The target is a FeoA-like domain protein from Cyclobacteriaceae, part of a family associated with bacterial ferrous iron transport.

Target sequence: MTAARLNNNTVHEIASITNSNLLVRMMEMGVLPGKKISLLKKAPFNGPMAFIIDGNILALRIEEADLIHLKAE

The binder is a 126-residue nanobody, numbered sequentially along its chain rather than by an antibody scheme.

Starting design: DVQLVESGGGLVQAGGSLRVSCAASGRTSSIYIMGWFRQAPGKEREFVAAIEWSDGSTYYADSVKGRFTISRDSAKNTVYLQMNSLKPEDTAVYYCAAFIEIPYSSSSPPRLYAYWGQGTQVTVSS

Here is the predicted structure of the unmutated complex.
Amino acid sequence: MTAARLNNNTVHEIASITNSNLLVRMMEMGVLPGKKISLLKKAPFNGPMAFIIDGNILALRIEEADLIHLKAE
Amino acid sequence: DVQLVESGGGLVQAGGSLRVSCAASGRTSSIYIMGWFRQAPGKEREFVAAIEWSDGSTYYADSVKGRFTISRDSAKNTVYLQMNSLKPEDTAVYYCAAFIEIPYSSSSPPRLYAYWGQGTQVTVSS
């Protein structure tokens, strides 16, 4: 399951990140394996998603959020 | 499993220089990118610099561009961070990270997992 599929405010842990040309941007934004993530707000019509990642608010496009793989519960 | 050992931290006056290093051991053949992050007291760990293992491409946080240089010795599986023109704001524990590429499935791009060192303290006095 990826962060793009989140639809409630449950806290998850980032397990891994898809290797892509966005990797360094993800590192710079603090989106890293081992961090806690939860959905704060989702814009309609596949718009941007706002997340809380270890206490910081970060807005991601759907395609960026889809690179974030979550640990299974 | 990858083990990372940082060294070279210490106390230095503002304007000074310091070089930290990180040696990787274990299953190092899957390393895709290595880098440095730092964490000051009461703050989140933040990106400092990274180097791609295959071609040596480098990346820097805006706050350190022009002052810090990342480099590697691929034969020793070691990454270095040369820190020049140090400021008190650079005071932090500096963590080495290795991002390991692991295939997920034949139909999906590989995934990156992170391994972290224990950190080395860098303190910049005014």
């Amino acid at each position: 399951m990826t962060a793009a599929r989140l639809n409630n405010n449950t806290v998850h842990e980032i397990a891994s990140i898809t290797n892509s040309n966005l990797l360094v941007r993800m590192m710079e934004m603090g989106v890293l394996p081992g961090k806690k993530i939860s959905l704060l707000k989702k814009a309609p019509f596949n718009g941007p998603m706002a997340f809380i990642i270890d206490g910081n608010i970060l807005a991601l496009r759907i395609e960026e959020a889809d690179l974030i793989h979550l640990k299974a519960e | 499993d990858v083990q990372l050992v940082e060294s070279g931290g210490g106390l230095v006056q503002a304007g000074g220089s310091l070089r930290v290093s990180c040696a990787a051991s274990g299953r190092t053949s899957s390393i895709y990118i290595m880098g440095w992050f730092r964490q000051a007291p009461g703050k989140e760990r933040e990106f400092v610099a990274a180097i791609e293992w295959s071609d040596g491409s480098t990346y820097y946080a805006d706050s350190v561009k022009g002052r810090f240089t990342i480099s590697r010795d691929s034969a020793k599986n070691t990454v270095y961070l040369q820190m020049n023109s140090l400021k008190p704001e650079d005071t932090a524990v500096y963590y080495c990270a290795a991002f390991i590429e692991i295939p997920y499935s034949s139909s999906s791009p590989p995934r990156l997992y992170a391994y972290w060192g224990q950190g080395t303290q860098v303190t910049v006095s005014s």

The site on the target combines a strand running from Ala15 to Thr18, the adjoining Asn19, a helical face bearing Leu23, Val24, Met27 and Glu28, and a hydrophobic loop patch at Leu32 and Pro33. Asp54, Asn56 and His69 add further polar groups. The nanobody lays its CDR3 loop along the strand and covers the rest with both CDR and framework residues.

All structures and binding outcomes here come from computation, not measurement. Each mutant is compared with its parent sequence, the best design up to that point.

## Mutant 1: Tyr32Asp and Leu112Ile

With Tyr32Asp in CDR1 and Leu112Ile in CDR3, the design ranks about level with the parent sequence, which is retained. Tyr32 rests against target Asn19 and Leu23, whereas the shorter aspartate hardly reaches them. Isoleucine preserves leucine's packing on those same residues and its backbone hydrogen bond to target Ile17. Meanwhile, target Met27 loses binder Phe37 and Phe47 but gains Ile33, so gains and losses may offset each other.

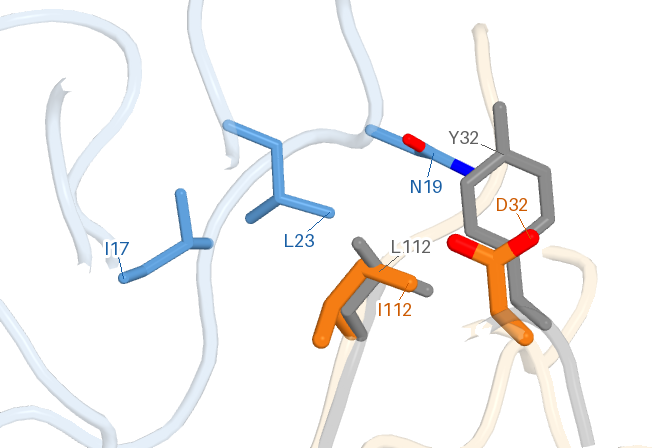
Leu112Ile and Tyr32Asp, with old side chains in gray, new ones in orange, and target Ile17, Asn19 and Leu23 in blue. Here and below, any dashes link polar atoms that lie close in one sampled model; the text goes by what most predictions agree on, which may be fewer bonds.

## Mutant 2: Asp55Ser and Tyr113Ser

Pairing Asp55Ser in CDR2 with Tyr113Ser in CDR3 is predicted to impair binding severely, and neither is kept. Asp55 has no consistent target contact, while Tyr113 lies against target Ala15 and Ser16. The mutant cannot be placed reliably on the target. Loss of the tyrosine ring is the likelier cause, although the pair does not isolate it.

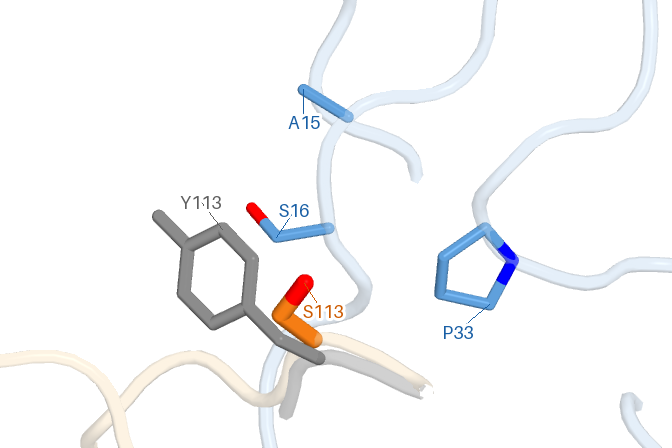
Tyr113Ser beside target Ala15, Ser16 and Pro33.

## Mutant 3: Ala50Ser

The CDR2 substitution Ala50Ser ranks worse than the parent sequence and is dropped. Alanine only grazes target Met27, and the serine version yields no dependable bound structure. A hydroxyl may be costly beside the hydrophobic methionine, where it could lose water without finding a good hydrogen-bond partner.

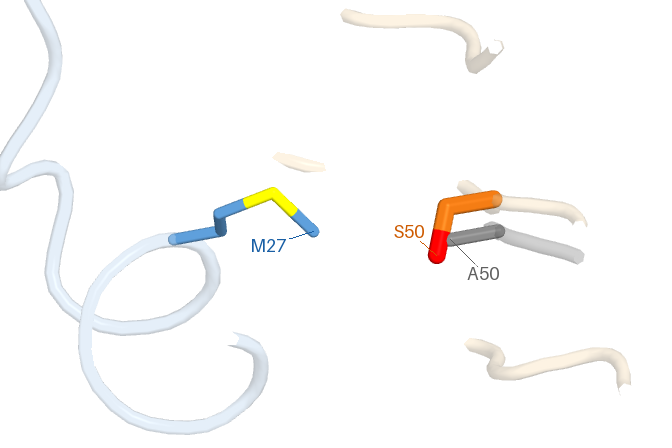
Ala50Ser next to target Met27.

## Mutant 4: Tyr32Glu

Predicted affinity decreases sharply with Tyr32Glu, so tyrosine stays. The ring that covered target Asn19 and Leu23 gives way to a flexible acid, and the modelled complex becomes too uncertain to read. Charge alone is an incomplete explanation, since aspartate is tolerated in mutant 1. Glutamate's extra length, or the absence of Leu112Ile, might make the difference.

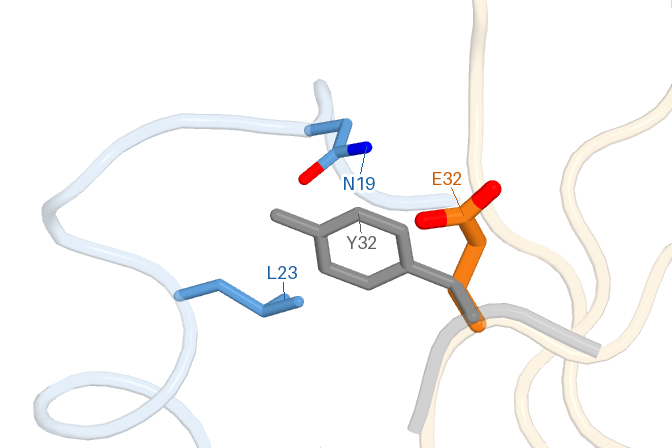
Tyr32Glu with target Asn19 and Leu23.

## Mutant 5: Arg111His and Tyr113Phe

The CDR3 combination of Arg111His and Tyr113Phe scores below the parent sequence and is set aside. Histidine keeps arginine's packing against target Ser16 and His69 and adds hydrogen bonds to both. Phenylalanine lacks tyrosine's hydroxyl but still meets target Ala15 and Ser16. These contacts do not explain the decline, a reminder that extra hydrogen bonds need not make a better design.

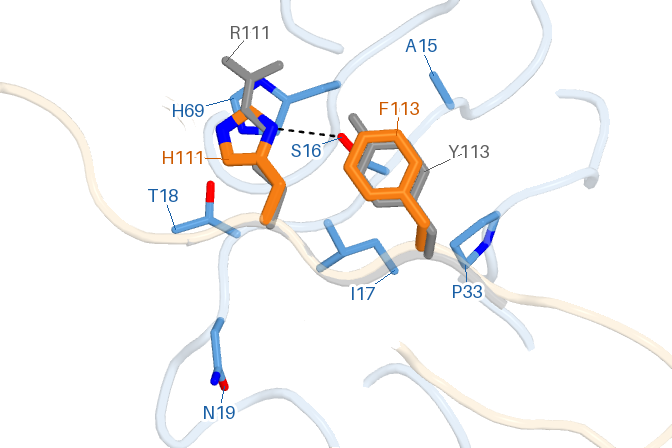
Arg111His and Tyr113Phe along target Ala15 to Asn19, with Pro33 and His69.

## Mutant 6: Asp55Ser and Ile102Thr

A nanobody carrying Asp55Ser in CDR2 and Ile102Thr in CDR3 is expected to be a stronger binder, and it becomes the parent sequence. One substitution removes a charge and the other makes a hydrophobic side chain more polar. Neither position touches the target consistently, before or after, so the contacts leave the gain unexplained. The presence of Ser55 here does strengthen the suspicion against Tyr113Ser in mutant 2.

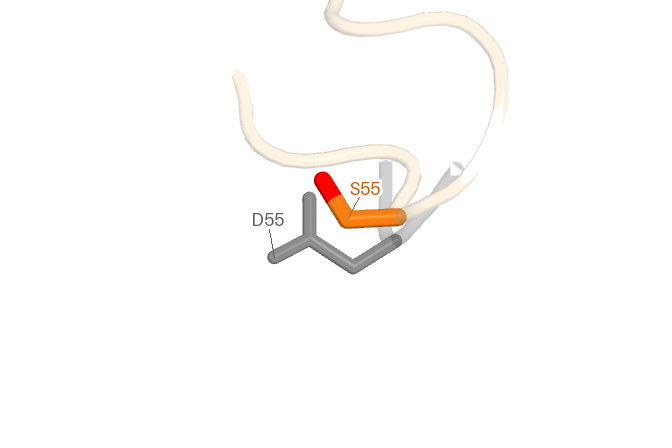
Asp55Ser, with no target residue near enough to draw.

## Mutant 7: Tyr32Asn

Tyr32Asn is predicted to impair binding and is not carried forward. Asparagine loses tyrosine's contact with target Leu23 and only brushes Asn19, while binder Glu101 loses its hydrogen bond to Asn19. The ring may help organize this part of the interface, though mutant 1 shows that it can be spared in at least one setting.

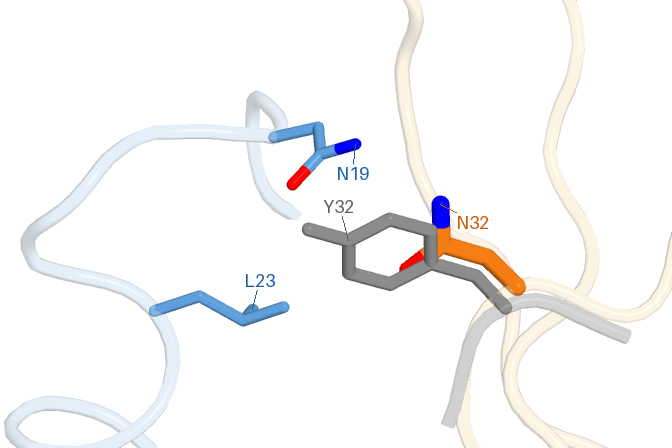
Tyr32Asn near target Asn19 and Leu23.

## Mutant 8: Tyr113Ile

With Tyr113Ile the design ranks worse, leaving the parent sequence unchanged. Tyrosine spans target Ala15 and Ser16, whereas isoleucine reaches only Ser16. A branched aliphatic group probably covers this strand less well than a long, flat side chain does.

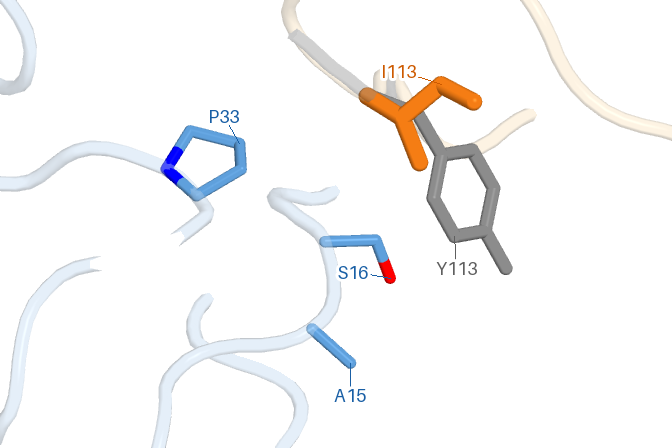
Tyr113Ile with target Ala15, Ser16 and Pro33.

## Mutant 9: Ser30Asn and Ser105Gly

When Ser30Asn in CDR1 is combined with Ser105Gly in CDR3, predicted affinity increases, and both join the parent sequence. Neither the old nor the new residues make lasting contact with the target. Glycine allows backbone angles that serine disfavors and might help CDR3 settle, but this is conjecture, and neither substitution can be credited alone.

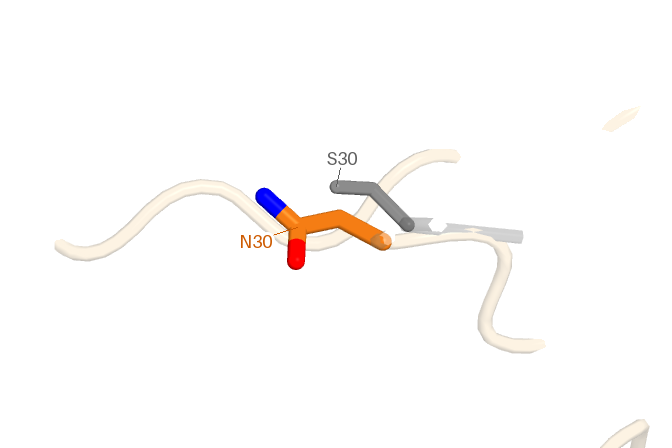
Ser30Asn, with no target residue within drawing range.

## Mutant 10: Ile33Val and Tyr113Phe

Together, Ile33Val in CDR1 and Tyr113Phe score far below the parent sequence and are discarded. Ile33 skims target Leu23, Val24 and Met27, while valine settles against Met27. Phenylalanine keeps tyrosine's contact with target Ser16 but loses Ala15. Both mutants containing Tyr113Phe fare poorly, which suggests a role for the hydroxyl, although each carries a second substitution.

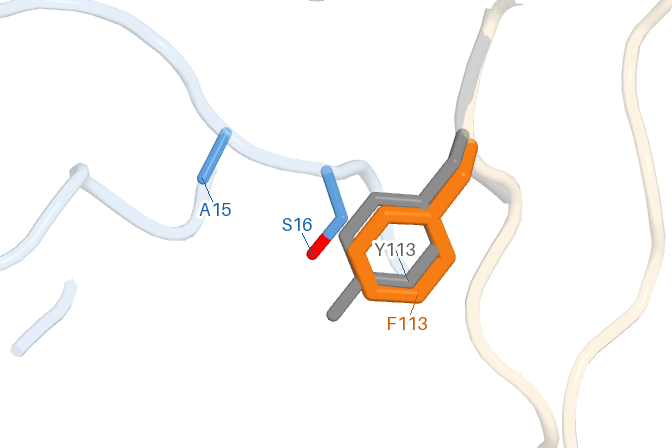
Tyr113Phe beside target Ala15 and Ser16.

## Mutant 11: Ala114Leu

Ala114Leu, in CDR3, is predicted to improve binding and enters the parent sequence. Alanine touches only target Pro33, while leucine reaches Leu32 as well, plausibly burying more of this hydrophobic patch.

Other contacts shift too and may contribute. Binder Tyr32 gains a hydrogen bond to target Asn19, and binder Ile33 comes to rest on target Met27. In the framework, Glu44 forms a hydrogen bond to target Asn56 and no longer sits near the negative charge of target Asp54.

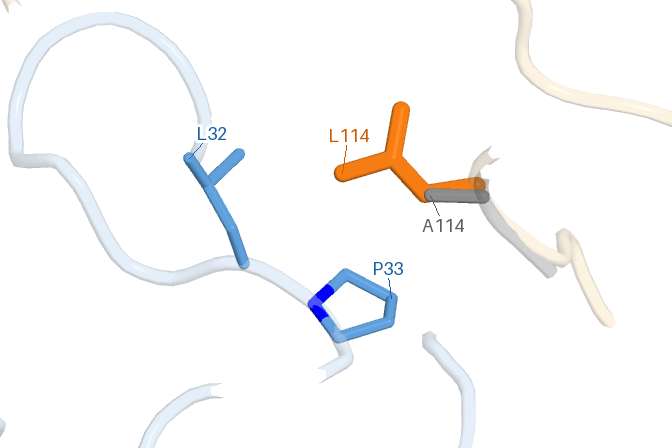
Ala114Leu against target Leu32 and Pro33.

## Mutant 12: Leu112Ala

The Leu112Ala mutant is expected to be a much weaker binder, so leucine is retained. The backbone hydrogen bond to target Ile17 survives, but packing against Asn19 and Leu23 disappears, as does the hydrogen bond from binder Tyr32 to Asn19. New contacts from binder Ile33 to target Val24 and binder Ala50 to target Met27 evidently do not compensate. Hydrophobic bulk seems important here, consistent with the tolerance of isoleucine in mutant 1.

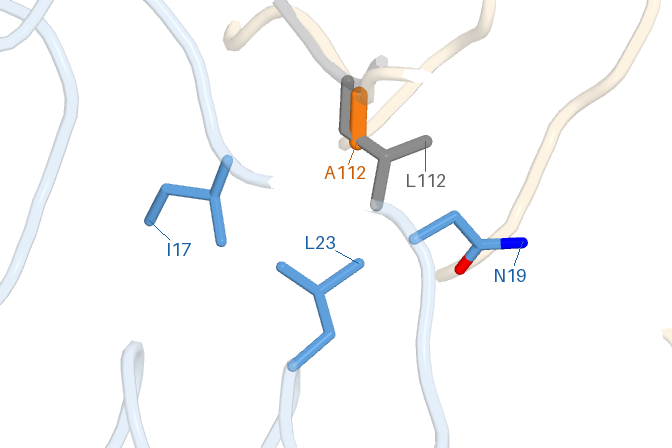
Leu112Ala with target Ile17, Asn19 and Leu23.

## Mutant 13: Tyr113Val

Tyr113Val ranks worse and is not adopted. In this parent sequence tyrosine lies against target Ser16, which valine scarcely reaches. As with isoleucine, a short, branched side chain appears unable to replace the ring's coverage of the strand.

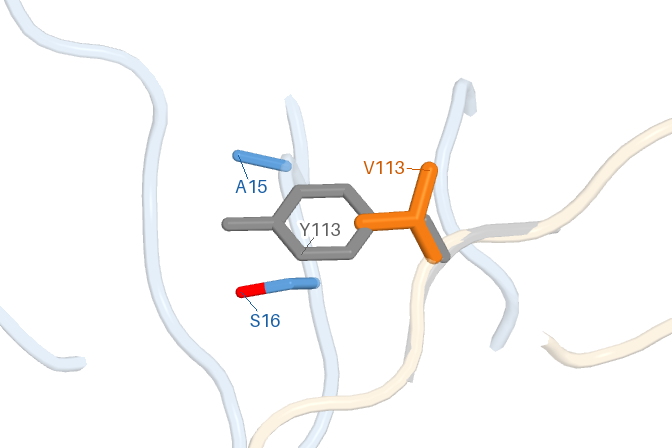
Tyr113Val near target Ala15 and Ser16.

## Mutant 14: Tyr59Glu

With Tyr59Glu in CDR2, predicted affinity decreases steeply, and the parent sequence stands. Glutamate maintains tyrosine's contact with target Val24 but brings a negative charge close to target Glu28. Repulsion is a likely contributor, perhaps alongside the loss of a broad aromatic surface against the helix.

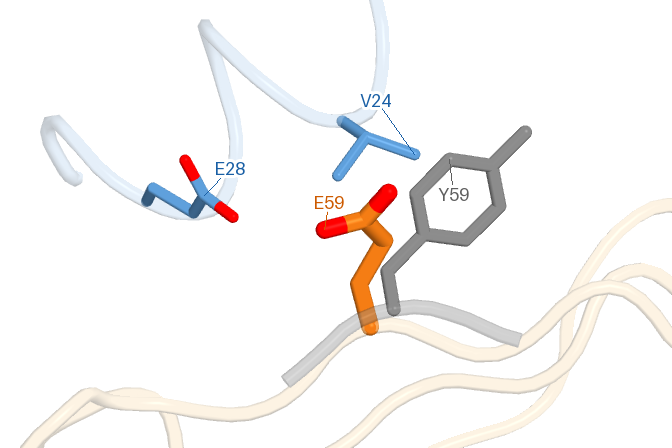
Tyr59Glu beside target Val24 and Glu28.

## Mutant 15: Tyr59Val and Arg111Leu

The pair Tyr59Val and Arg111Leu scores far below the parent sequence and is rejected. Valine still touches target Val24, though with a smaller side chain. Arg111 lies against target Ser16 and His69 and, in this parent sequence, hydrogen-bonds to His69. Leucine contacts Thr18 and His69, giving up both Ser16 and the hydrogen bond. Either the lost ring or the lost polar interaction could be responsible.

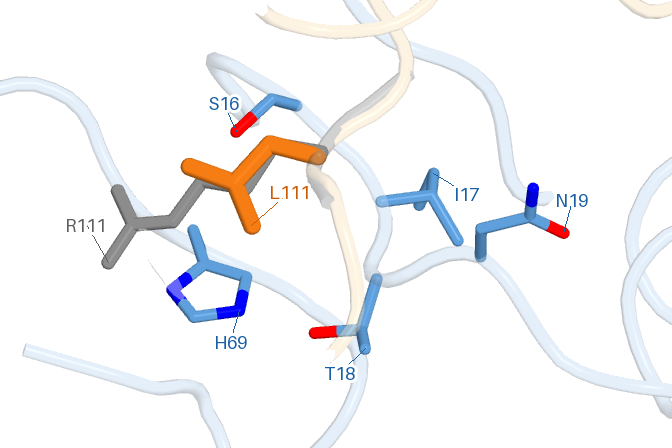
Arg111Leu with target Ser16 to Asn19 and His69.

## Mutant 16: Thr102Ile

Thr102Ile restores the starting residue and leaves predicted affinity essentially unchanged, so the parent sequence keeps threonine. Neither side chain engages the target steadily, although binder Ile33 loses its contact with target Met27. This hints that Asp55Ser matters more in mutant 6, with the caution that other positions have changed since.

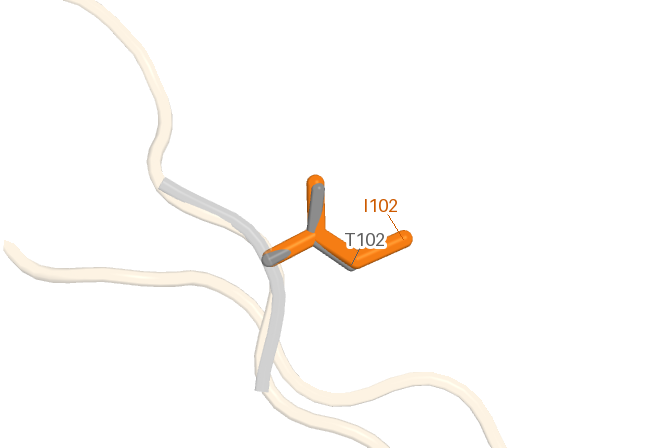
Thr102Ile, with no target residue close enough to show.

## The final design

The best design overall is mutant 11, which carries Ser30Asn, Asp55Ser, Ile102Thr, Ser105Gly and Ala114Leu. It ranks far better than the starting design, and its interface is modelled with confidence.

Final sequence: DVQLVESGGGLVQAGGSLRVSCAASGRTSNIYIMGWFRQAPGKEREFVAAIEWSSGSTYYADSVKGRFTISRDSAKNTVYLQMNSLKPEDTAVYYCAAFIETPYGSSSPPRLYLYWGQGTQVTVSS

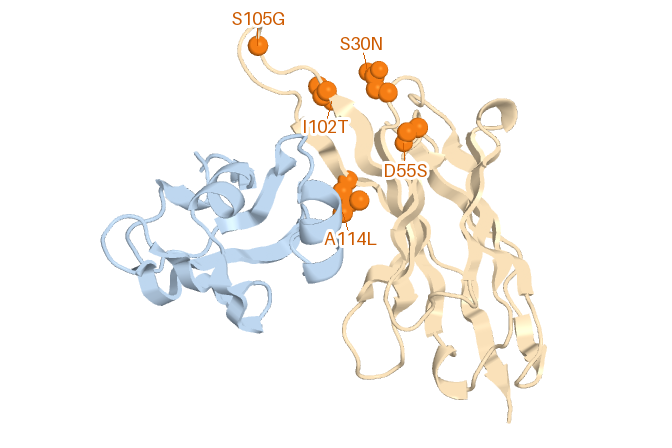
The whole final complex, with the target in pale blue, the binder in pale orange and side chains that differ from the start as orange spheres.

## What this target wants from a binder

The predictions favor a CDR3 held by backbone hydrogen bonds, from binder Pro110 to target Asn19 and from binder Leu112 to target Ile17. Around these, they prefer a bulky hydrophobic side chain at binder position 112, tyrosine at 113, and leucine over alanine at 114 to cover target Leu32 and Pro33. Arginine is the safest choice at 111, facing target Ser16 and His69, although its replacements appear only in pairs.

Over the target's helix and hydrophobic loop, the favored design places Ile33, Phe37, Phe47, Tyr59, Phe99 and Trp116. Of these, the phenylalanines and tryptophan are never varied, so their role is inferred from contacts alone. Binder Tyr32 and Glu101 supply hydrogen bonds to target Asn19, and binder Glu44 supplies one to target Asn56.

The predictions argue against smaller side chains at binder positions 112 and 113, an acid at 59 near target Glu28, serine at 50 beside target Met27, and glutamate or asparagine at 32. They also reward some loop substitutions outside the interface, for reasons the contacts do not reveal.